Nanobody substitutions against ribosomal protein S12

The target was 40S ribosomal protein S12 from Lygus hesperus.

Target sequence: MQNEQEDKQFTIDELRVVVRNSQLCNGLARGLHECVKTIDRSQGHLCILNAGLSEDNYKRVIKALCAKRNVPIVYVNSNMVLGEMVGLARLKPDGTPAKIVKCSCAVIREWGIESEARQAVSKGISASTEIFL

Starting nanobody, numbered sequentially along the chain: QVQLVETGGGLVQAGGSLRLSCAASGNFYSINAMGWYRQAPGKQRELVAAIMSSGSTVYADSVQGRFTISRDNAKNAVYLQMNSLTPEDTAVYFCNAAIRPSPSSYSIERYWGQGTQVTVSS

Computed backbone of the complex, before any changes:
């Protein structure tokens, strides 16, 4: 058993920061095909997966590969949530989000610049290799 | 403060069934997800099943097709129906809930039940 203070989870906003930093250094795999390749090649540090994937076979393949390659998984509720994370690097001139591309899976290959958000995410995924948010 | 109340568990022969229950109580804004982890002696804790606020479910490969997770939103409860149990399912089962504590916060806090022993004899 663990107490509540040791299991405090990072926020979705912190995950967004980590994903953006990875994307900015070209370290982010996006989409099921690229993510499968990245994980299978032992190049993934964290997988972010839409728990509601209609294609159960892809979900099973991703989970099996992550288990084999010791890649932690964070499950999120929808393609739109994950798509927002990968699309937040594209802003309108007024600072509001442009279009959000739907995304079913993303894998961090390279973390990019260090941040407090990365420290929070790293704590969370070291406590559990699979986390639901 | 949020508390998880677990019921169920016990001793059952291989091939048998058990149903675990977990209800969340206390002050919180919404439940983002609830589910179950298990830990056998000397092994790392592993995710067994989870159900998201969207209704989507996740299962460990070792339990797929044998276990079913479901929820009762009115009771803020989650249930794990465990069928076709084998001795490899023997573990302490822990309920977990990912909870948004207030509408002014985007943090997700995780809460654990006390754990319930499931023992499957051959």
């Amino acid at each position: 058993m663990q107490n509540e203070q040791e299991d405090k989870q990072f926020t979705i906003d912190e995950l967004r920061v980590v994903v953006r930093n990875s994307q900015l250094c070209n370290g982010l795999a996006r989409g099921l095909h690229e993510c499968v390749k990245t994980i299978d090649r032992s190049q993934g540090h964290l997988c972010i997966l839409n728990a509601g994937l209609s294609e159960d076979n892809y979900k099973r393949v991703i989970k099996a590969l992550c288990a084999k390659r010791n890649v932690p998984i964070v499950y999120v509720n929808s393609n739109m949530v994950l798509g927002e994370m990968v699309g937040l690097a594209r802003l309108k001139p007024d600072g509001t989000p442009a279009k959000i591309v739907k995304c079913s899976c993303a894998v961090i290959r390279e973390w990019g610049i260090e941040s407090e958000a990365r420290q929070a995410v790293s704590k969370g995924i070291s406590a559990s290799t699979e986390i639901f948010l | 403060q949020v508390q998880l109340v677990e019921t169920g568990g016990g001793l059952v022969q291989a091939g048998g069934s058990l149903r675990l229950s977990c209800a969340a109580s206390g002050n919180f804004y919404s439940i983002n997800a609830m589910g179950w982890y298990r830990q056998a002696p000397g092994k790392q804790r592993e995710l067994v099943a989870a159900i998201m606020s969207s209704g989507s479910t996740v299962y460990a490969d070792s339990v797929q097709g044998r276990f079913t997770i479901s929820r009762d939103n009115a009771k803020n409860a989650v249930y794990l129906q465990m069928n076709s149990l084998t001795p490899e399912d023997t573990a302490v089962y822990f309920c977990n809930a990912a909870i948004r504590p207030s509408p002014s916060s985007y943090s997700i806090e995780r809460y654990w039940g006390q754990g319930t022993q499931v023992t499957v004899s051959s």

All structures and binding effects described here were computed, and only experiments could confirm them.

1. Ala50→Leu + Arg110→Phe underperformed the starting design in silico by a wide margin. In the original binder, Ala50 of CDR2 lay against target Phe132 and Arg110 of CDR3 against target Gln9. The variant could not be placed reliably on the target. Leucine may have crowded Phe132, but the paired substitutions could not be judged separately.

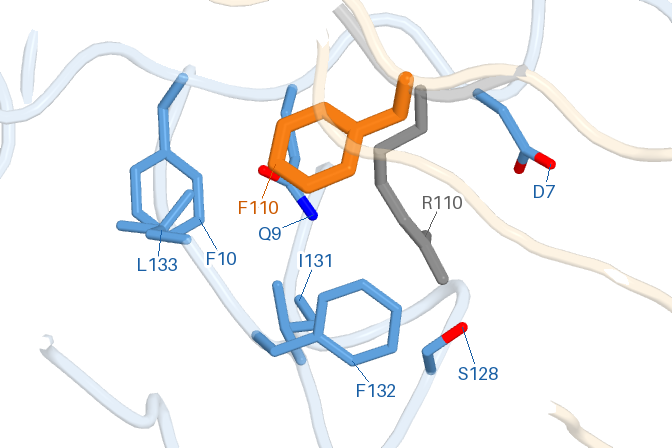
Arg110→Phe overlaid on the earlier pose near target Gln9, Phe132 and Leu133, with the old side chain gray, the new one orange and target residues blue. These views use one predicted model apiece and draw its polar contacts as dashes; the description keeps to bonds found in a majority of the models.

2. Ser107→Leu + Tyr111→Arg brought a large predicted loss against the starting design. Both positions were in CDR3, where Ser107 only grazed target Thr11 and Tyr111 made no lasting contact. No dependable binding mode emerged, and such sparse contacts did not explain why.

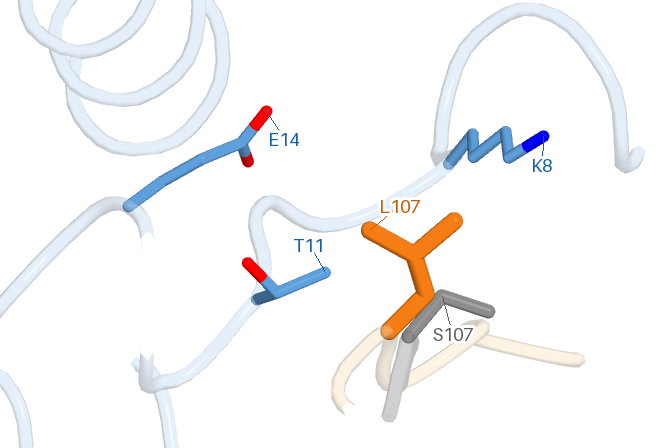
Ser107→Leu overlaid on the earlier pose near target Lys8, Thr11 and Glu14.

3. Ala50→Leu + Tyr106→Asp also fell far below the starting design in silico, with no trustworthy pose. Leucine again replaced the small side chain beside target Phe132. In CDR3, Tyr106 had brushed target Thr11, Ile12 and Asp13, so an aspartate there may also have brought like charges together.

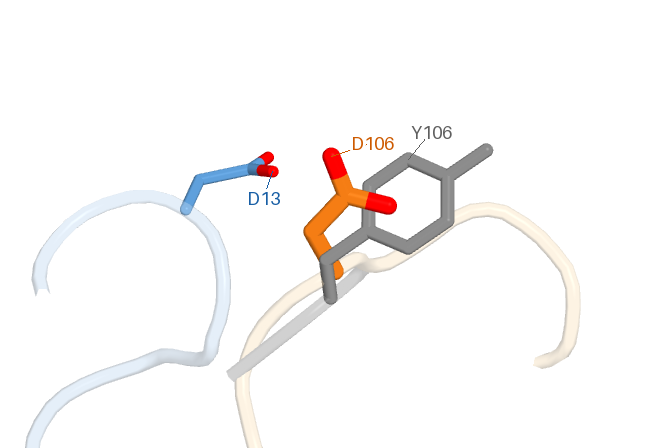
Tyr106→Asp overlaid on the earlier pose near target Asp13.

4. Met52→Phe + Tyr106→Ser gave a large predicted gain and became the current lead. In CDR2, Met52 had rested on target Ala51, Tyr75 and Phe132. Phenylalanine kept these partners and added Val76 and Asn77, suggesting that a broad ring covered this surface more fully. Ser106 stayed peripheral, skimming target Ile12, Asp13 and Arg16. The binder's framework also engaged further: Tyr37 met target Ile131, Trp112 met target Gln9, and the Arg45 backbone hydrogen-bonded to target Ser128. The ring was the more obvious explanation, although neither substitution was tested alone.

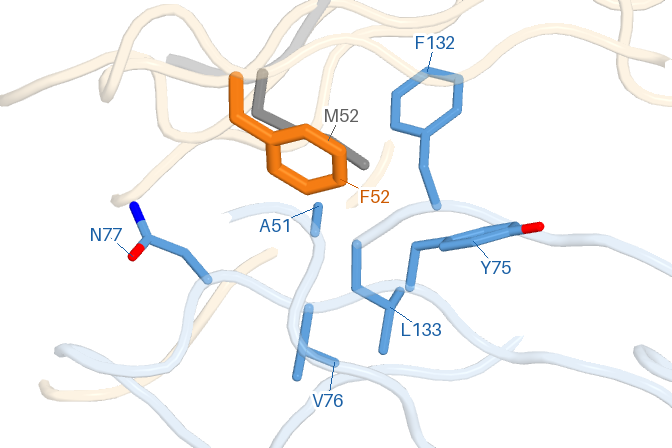
Met52→Phe among target Ala51, Tyr75, Val76, Asn77 and Phe132.

5. Asn32→Tyr + Phe52→Thr + Ala98→Val + Ser106→Trp greatly underperformed the current lead in silico. Binder Asn32 of CDR1 had hydrogen-bonded to the backbone of target Leu133, and Ala98 of CDR3 had touched that same residue. Both grew larger, as did the peripheral Ser106, while threonine removed the ring at 52. With no reliable complex to inspect, the cause remained open.

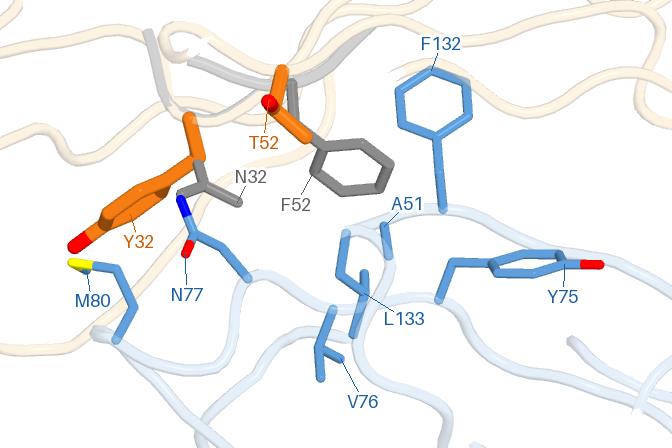
Phe52→Thr and Asn32→Tyr overlaid on the earlier pose near target Tyr75, Asn77, Phe132 and Leu133.

6. Arg100→Ala + Ser106→Thr produced a predicted loss against the current lead. Neither arginine nor alanine at CDR3 position 100 held a contact with the target. Thr106 grazed only target Asp13, where serine had also reached Ile12 and Arg16, and binder Trp112 gained a hydrogen bond to target Asp7. These small shifts did not account for the decline.

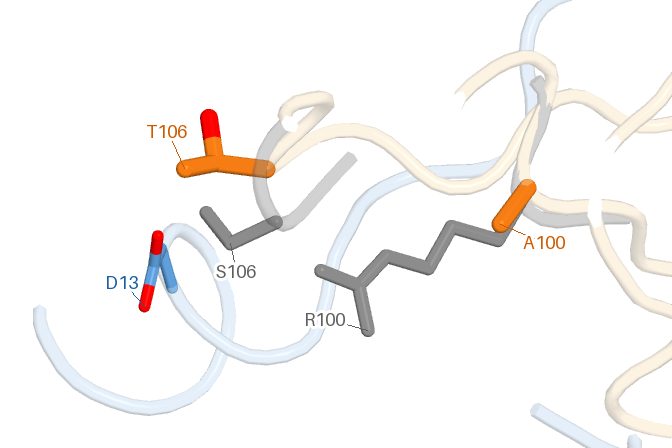
Ser106→Thr and Arg100→Ala near target Asp13, with the old binder overlaid on the new pose.

7. Ala50→Lys + Ser107→Thr led to a steep predicted loss, and the binder's position became uncertain. Lysine put a long, charged side chain where alanine had met the ring of target Phe132. In the current lead, binder Ser107 hydrogen-bonded to target Asp13, a bond that threonine's extra methyl group might have disturbed.

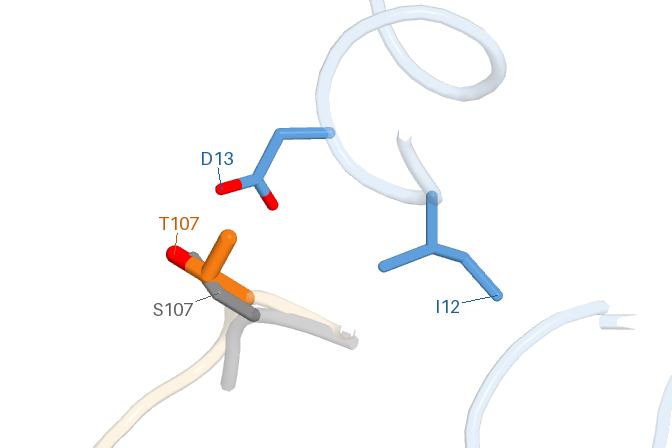
Ser107→Thr overlaid on the earlier pose near target Ile12 and Asp13.

8. Phe52→Tyr + Ser54→Gly performed about as well as the current lead in silico and was not kept. Tyr52 retained target Ala51, Val76 and Asn77, traded packing with Tyr75 and Phe132 for Leu133, and hydrogen-bonded to the backbones of Tyr75 and Leu133. Glycine gave up Ser54's light contact with target Asn77, and binder Ser53 lost its hydrogen bond to that residue. The gains and losses may have cancelled.

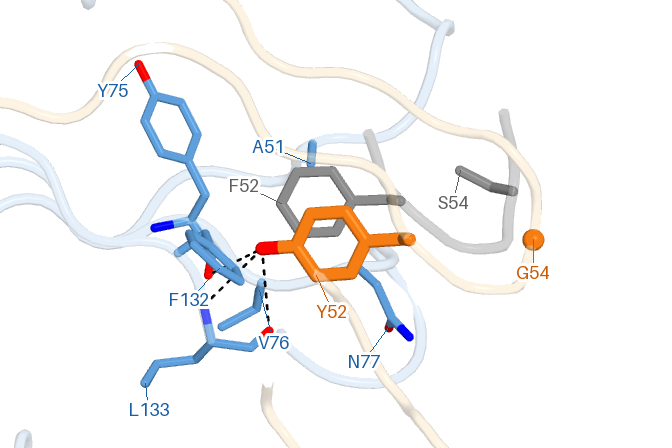
Phe52→Tyr and Ser54→Gly near target Tyr75, Asn77, Phe132 and Leu133.

9. Ile108→Tyr + Arg110→His outperformed the current lead in silico and replaced it. Binder His110 kept arginine's contacts with target Gln9 and Leu133 and added Phe132, so a compact ring may have fitted better between the target's two terminal segments. Tyr108 merely brushed target Thr11, whereas isoleucine had lain against Ile12, and binder Trp112 lost its contact with target Gln9. The contacts pointed toward histidine without isolating its effect.

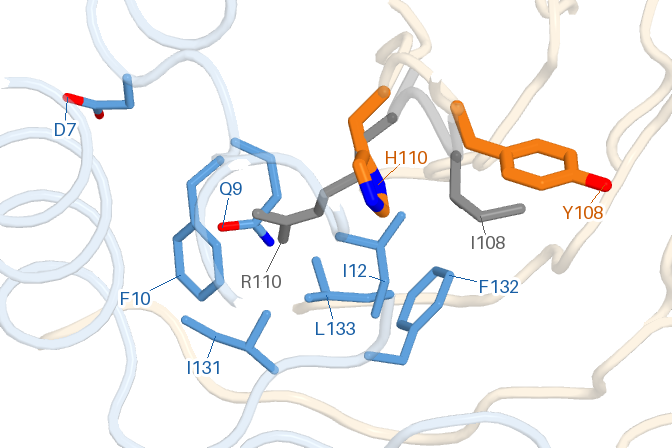
Arg110→His and Ile108→Tyr near target Gln9, Ile12, Phe132 and Leu133.

10. Phe52→Asn + Ser54→Asn + Ser56→Ile + Tyr59→Leu fell far short of the current lead in silico and yielded no credible pose. All lay in CDR2, where Ser54 had hydrogen-bonded to target Asn77, Ser56 had touched target Ala51, and the Tyr59 backbone had bonded to target Lys63. As in trial 5, a small polar residue replaced the ring at 52, a plausible but unproven cause.

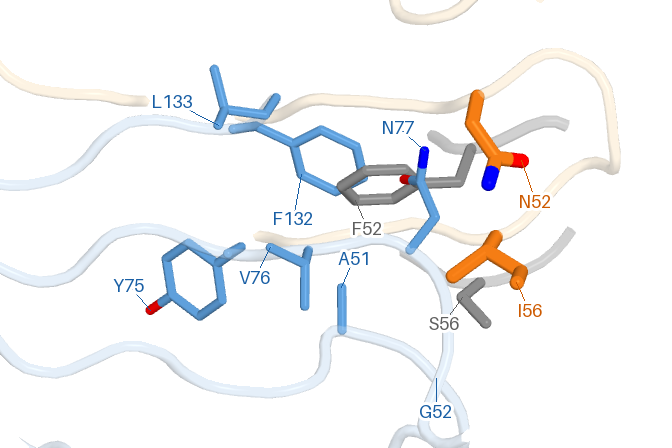
Phe52→Asn and Ser56→Ile near target Ala51, Gly52, Tyr75 and Asn77.

11. Ser53→Pro + Ser54→Asp + Ser56→Asn + Pro101→Arg delivered a predicted gain and was carried forward as the current lead. Binder Asp54 preserved serine's hydrogen bond to target Asn77, while Asn56 added one and shifted its packing from target Ala51 to Gly52. Pro53 gave up its predecessor's bond to Asn77, and CDR3 position 101 stayed out of contact. Binder Asn32 lost its bonds to target Asn77 and Leu133, and Phe52 lost touch with target Phe132. Proline may have stiffened the loop that presented the new polar groups, but the contacts alone did not explain the gain.

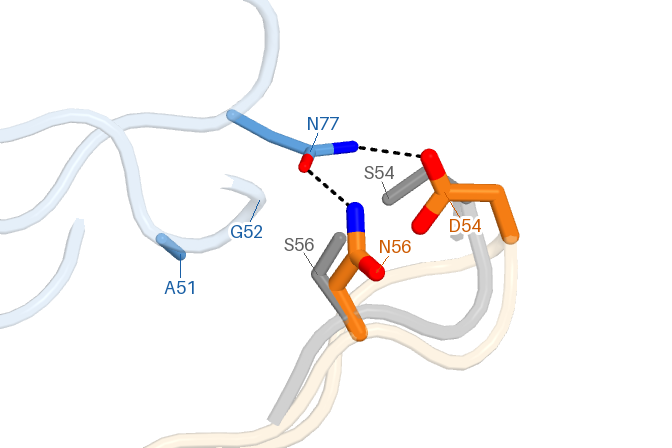
Ser56→Asn and Ser54→Asp near target Ala51, Gly52 and Asn77.

12. Phe52→Trp + Asp54→Pro left predicted binding essentially unchanged, and the current lead stood. Beyond target Ala51, Val76 and Asn77, the larger ring reached Tyr75 and Phe132 and hydrogen-bonded to the Leu133 backbone. Binder Pro54, lacking a polar side chain, only skimmed target Asn77. Wider aromatic coverage may have offset the lost hydrogen bond.

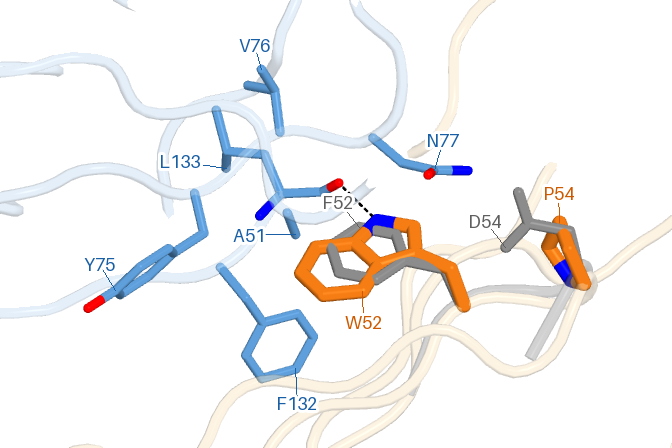
Phe52→Trp and Asp54→Pro near target Tyr75, Asn77, Phe132 and Leu133.

13. Gly35→Ala + Asp54→Asn sharply underperformed the current lead in silico. Binder Asn54 barely reached target Asn77, to which aspartate had hydrogen-bonded. In CDR1, Ala35 lost glycine's faint contact with target Phe132, and nearby binder Tyr37 parted from target Ile131. Since trial 12 had absorbed the loss of the same bond, the added methyl group at 35 may have contributed by unsettling the target's C-terminal strand.

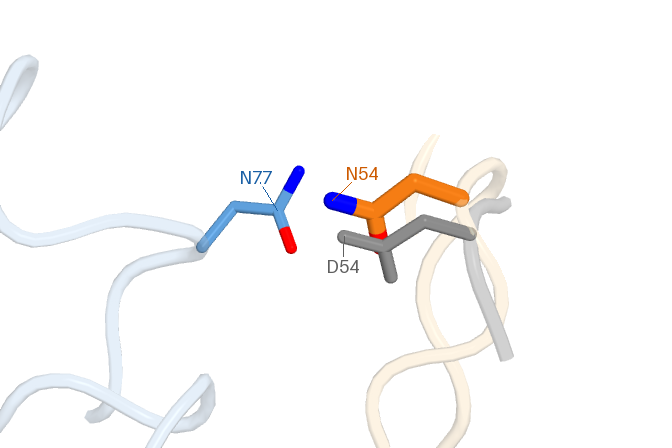
Asp54→Asn beside target Asn77.

14. Asn56→Ser + Ser106→Tyr + Ser107→Tyr + His110→Arg resulted in a predicted loss against the current lead. Binder Ser56 made only glancing contacts, giving up asparagine's hold on target Gly52 and Asn77. Tyr106 found no steady partner, and Tyr107 just brushed target Asp13. Arg110 kept histidine's partners and added a hydrogen bond to the backbone of target Phe132, which was not enough to rescue the combination.

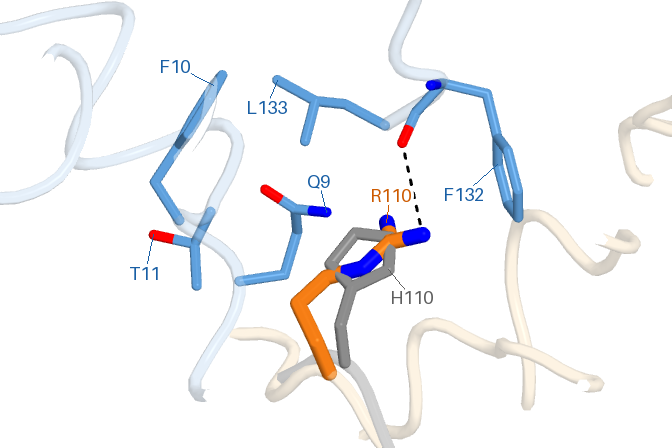
His110→Arg near target Gln9, Phe132 and Leu133.

15. Ala33→Gly + Ser107→Leu + Tyr108→Thr + His110→Arg incurred a large predicted loss. In CDR1, glycine weakened Ala33's contact with target Phe132, while binder positions 107 and 108 remained marginal. Arg110 hydrogen-bonded to target Gln9 and the Phe132 backbone but no longer lay against Phe132 or Leu133. Binder Asn32 regained its bond to target Leu133, yet Tyr37 and Gln44 lost their packing with target Ile131 and Ser128. The extra hydrogen bonds apparently could not replace a close fit along the target's tail.

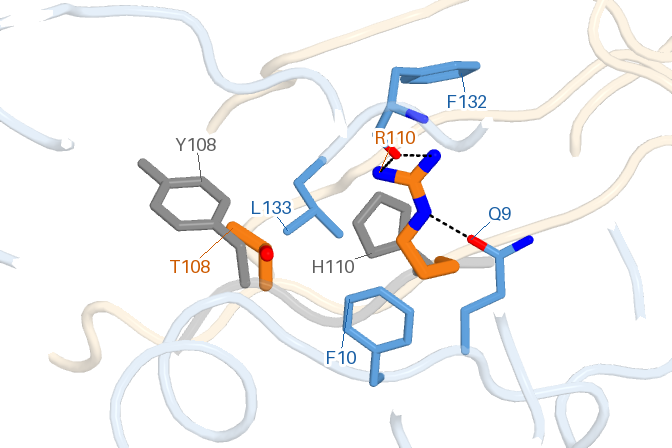
His110→Arg and Tyr108→Thr near target Gln9, Phe132 and Leu133.

16. Ala33→Leu + Met34→Trp + Ala50→Tyr + Tyr108→Asn underperformed heavily in silico, with no reliable placement on the target. Both binder alanines had touched target Phe132, and Met34 had grazed it. Enlarging them together probably left too little room for its ring. Position 108 had only brushed target Thr11, and its part was unclear.

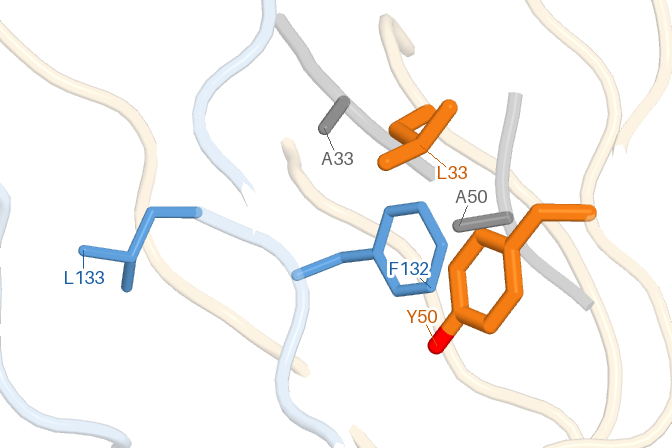
Ala33→Leu and Ala50→Tyr overlaid on the earlier pose near target Phe132 and Leu133.

17. For Asp54→Leu + Ser106→Asp, the predicted loss against the current lead was large. Binder Leu54 made no lasting contact, and both Asp54's and Asn56's hydrogen bonds to target Asn77 disappeared. Position 106 remained off the target, while binder Tyr37 gained a hydrogen bond to target Gln9. A bulky nonpolar residue at 54 may have disrupted the loop's polar contacts more widely than proline had, although Asp106 could have contributed.

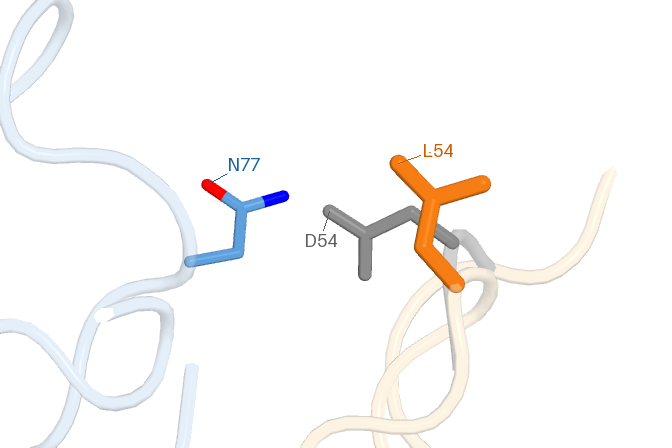
Asp54→Leu beside target Asn77.

18. Ala33→Ser + Gly35→Pro + Asn56→Ser + Asn96→Arg fared far worse than the current lead in silico, and no convincing complex formed. Binder Ala33, Gly35 and Asn96 had all bordered target Phe132. The substitutions brought a hydroxyl group, a backbone constraint and a bulky charge to that site, while removing the Asn56 side chain that had bonded to target Asn77. Any of these could have mattered.

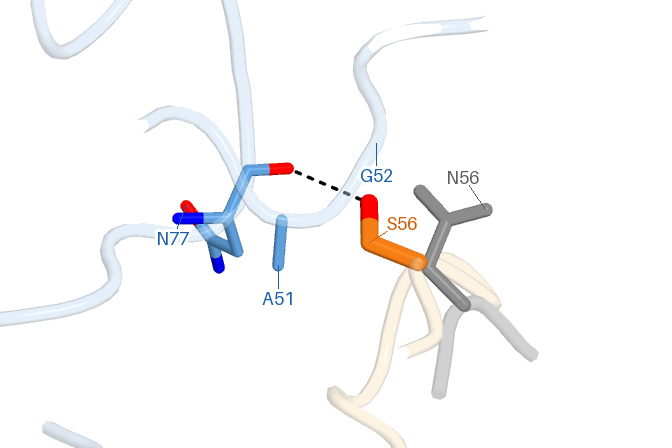
Asn56→Ser overlaid on the earlier pose near target Ala51, Gly52 and Asn77.

The best design overall came from trial 11. It far outperformed the start in silico and had a confidently modelled interface, carrying Met52→Phe + Ser53→Pro + Ser54→Asp + Ser56→Asn + Pro101→Arg + Tyr106→Ser + Ile108→Tyr + Arg110→His.

Final sequence: QVQLVETGGGLVQAGGSLRLSCAASGNFYSINAMGWYRQAPGKQRELVAAIFPDGNTVYADSVQGRFTISRDNAKNAVYLQMNSLTPEDTAVYFCNAAIRRSPSSSSYEHYWGQGTQVTVSS

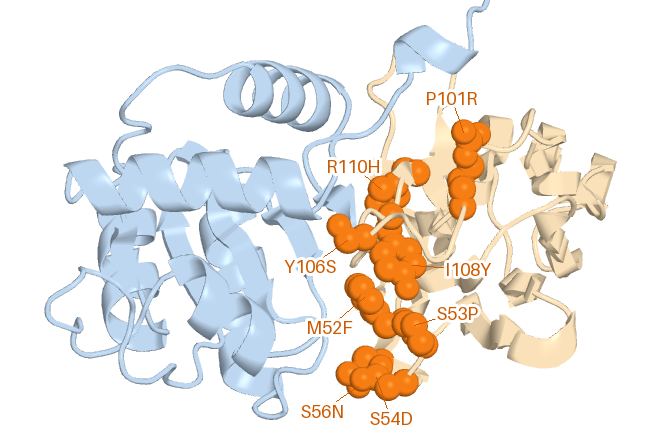
The final complex, with the target pale blue, the binder pale orange and side chains that differ from the start as orange spheres.

The predictions favored a binder that cradled target Phe132, with small Ala33, Gly35 and Ala50 leaving room and Tyr37, Leu47 and Asn96 lying against it. They favored an aromatic side chain at binder position 52, over target Ala51, Val76 and Asn77, with tyrosine and tryptophan comparable to phenylalanine in the combinations tried. Beside it, polar Asp54 and Asn56 suited target Asn77, while binder His110 bridged target Gln9, Phe132 and Leu133. The framework mattered in the model too: Gln44 and Arg45 held target Ser126 to Ser128, Asp61 formed a salt bridge with target Lys63, and Trp112 met target Asp7.

The predictions disfavored bulk or charge around target Phe132, a small polar residue at binder position 52, asparagine or leucine at 54, and replacing the serines at 106 and 107. They also gave little reward to hydrogen bonds gained at the expense of packing. Because every trial combined substitutions, these preferences were inferences from recurring patterns.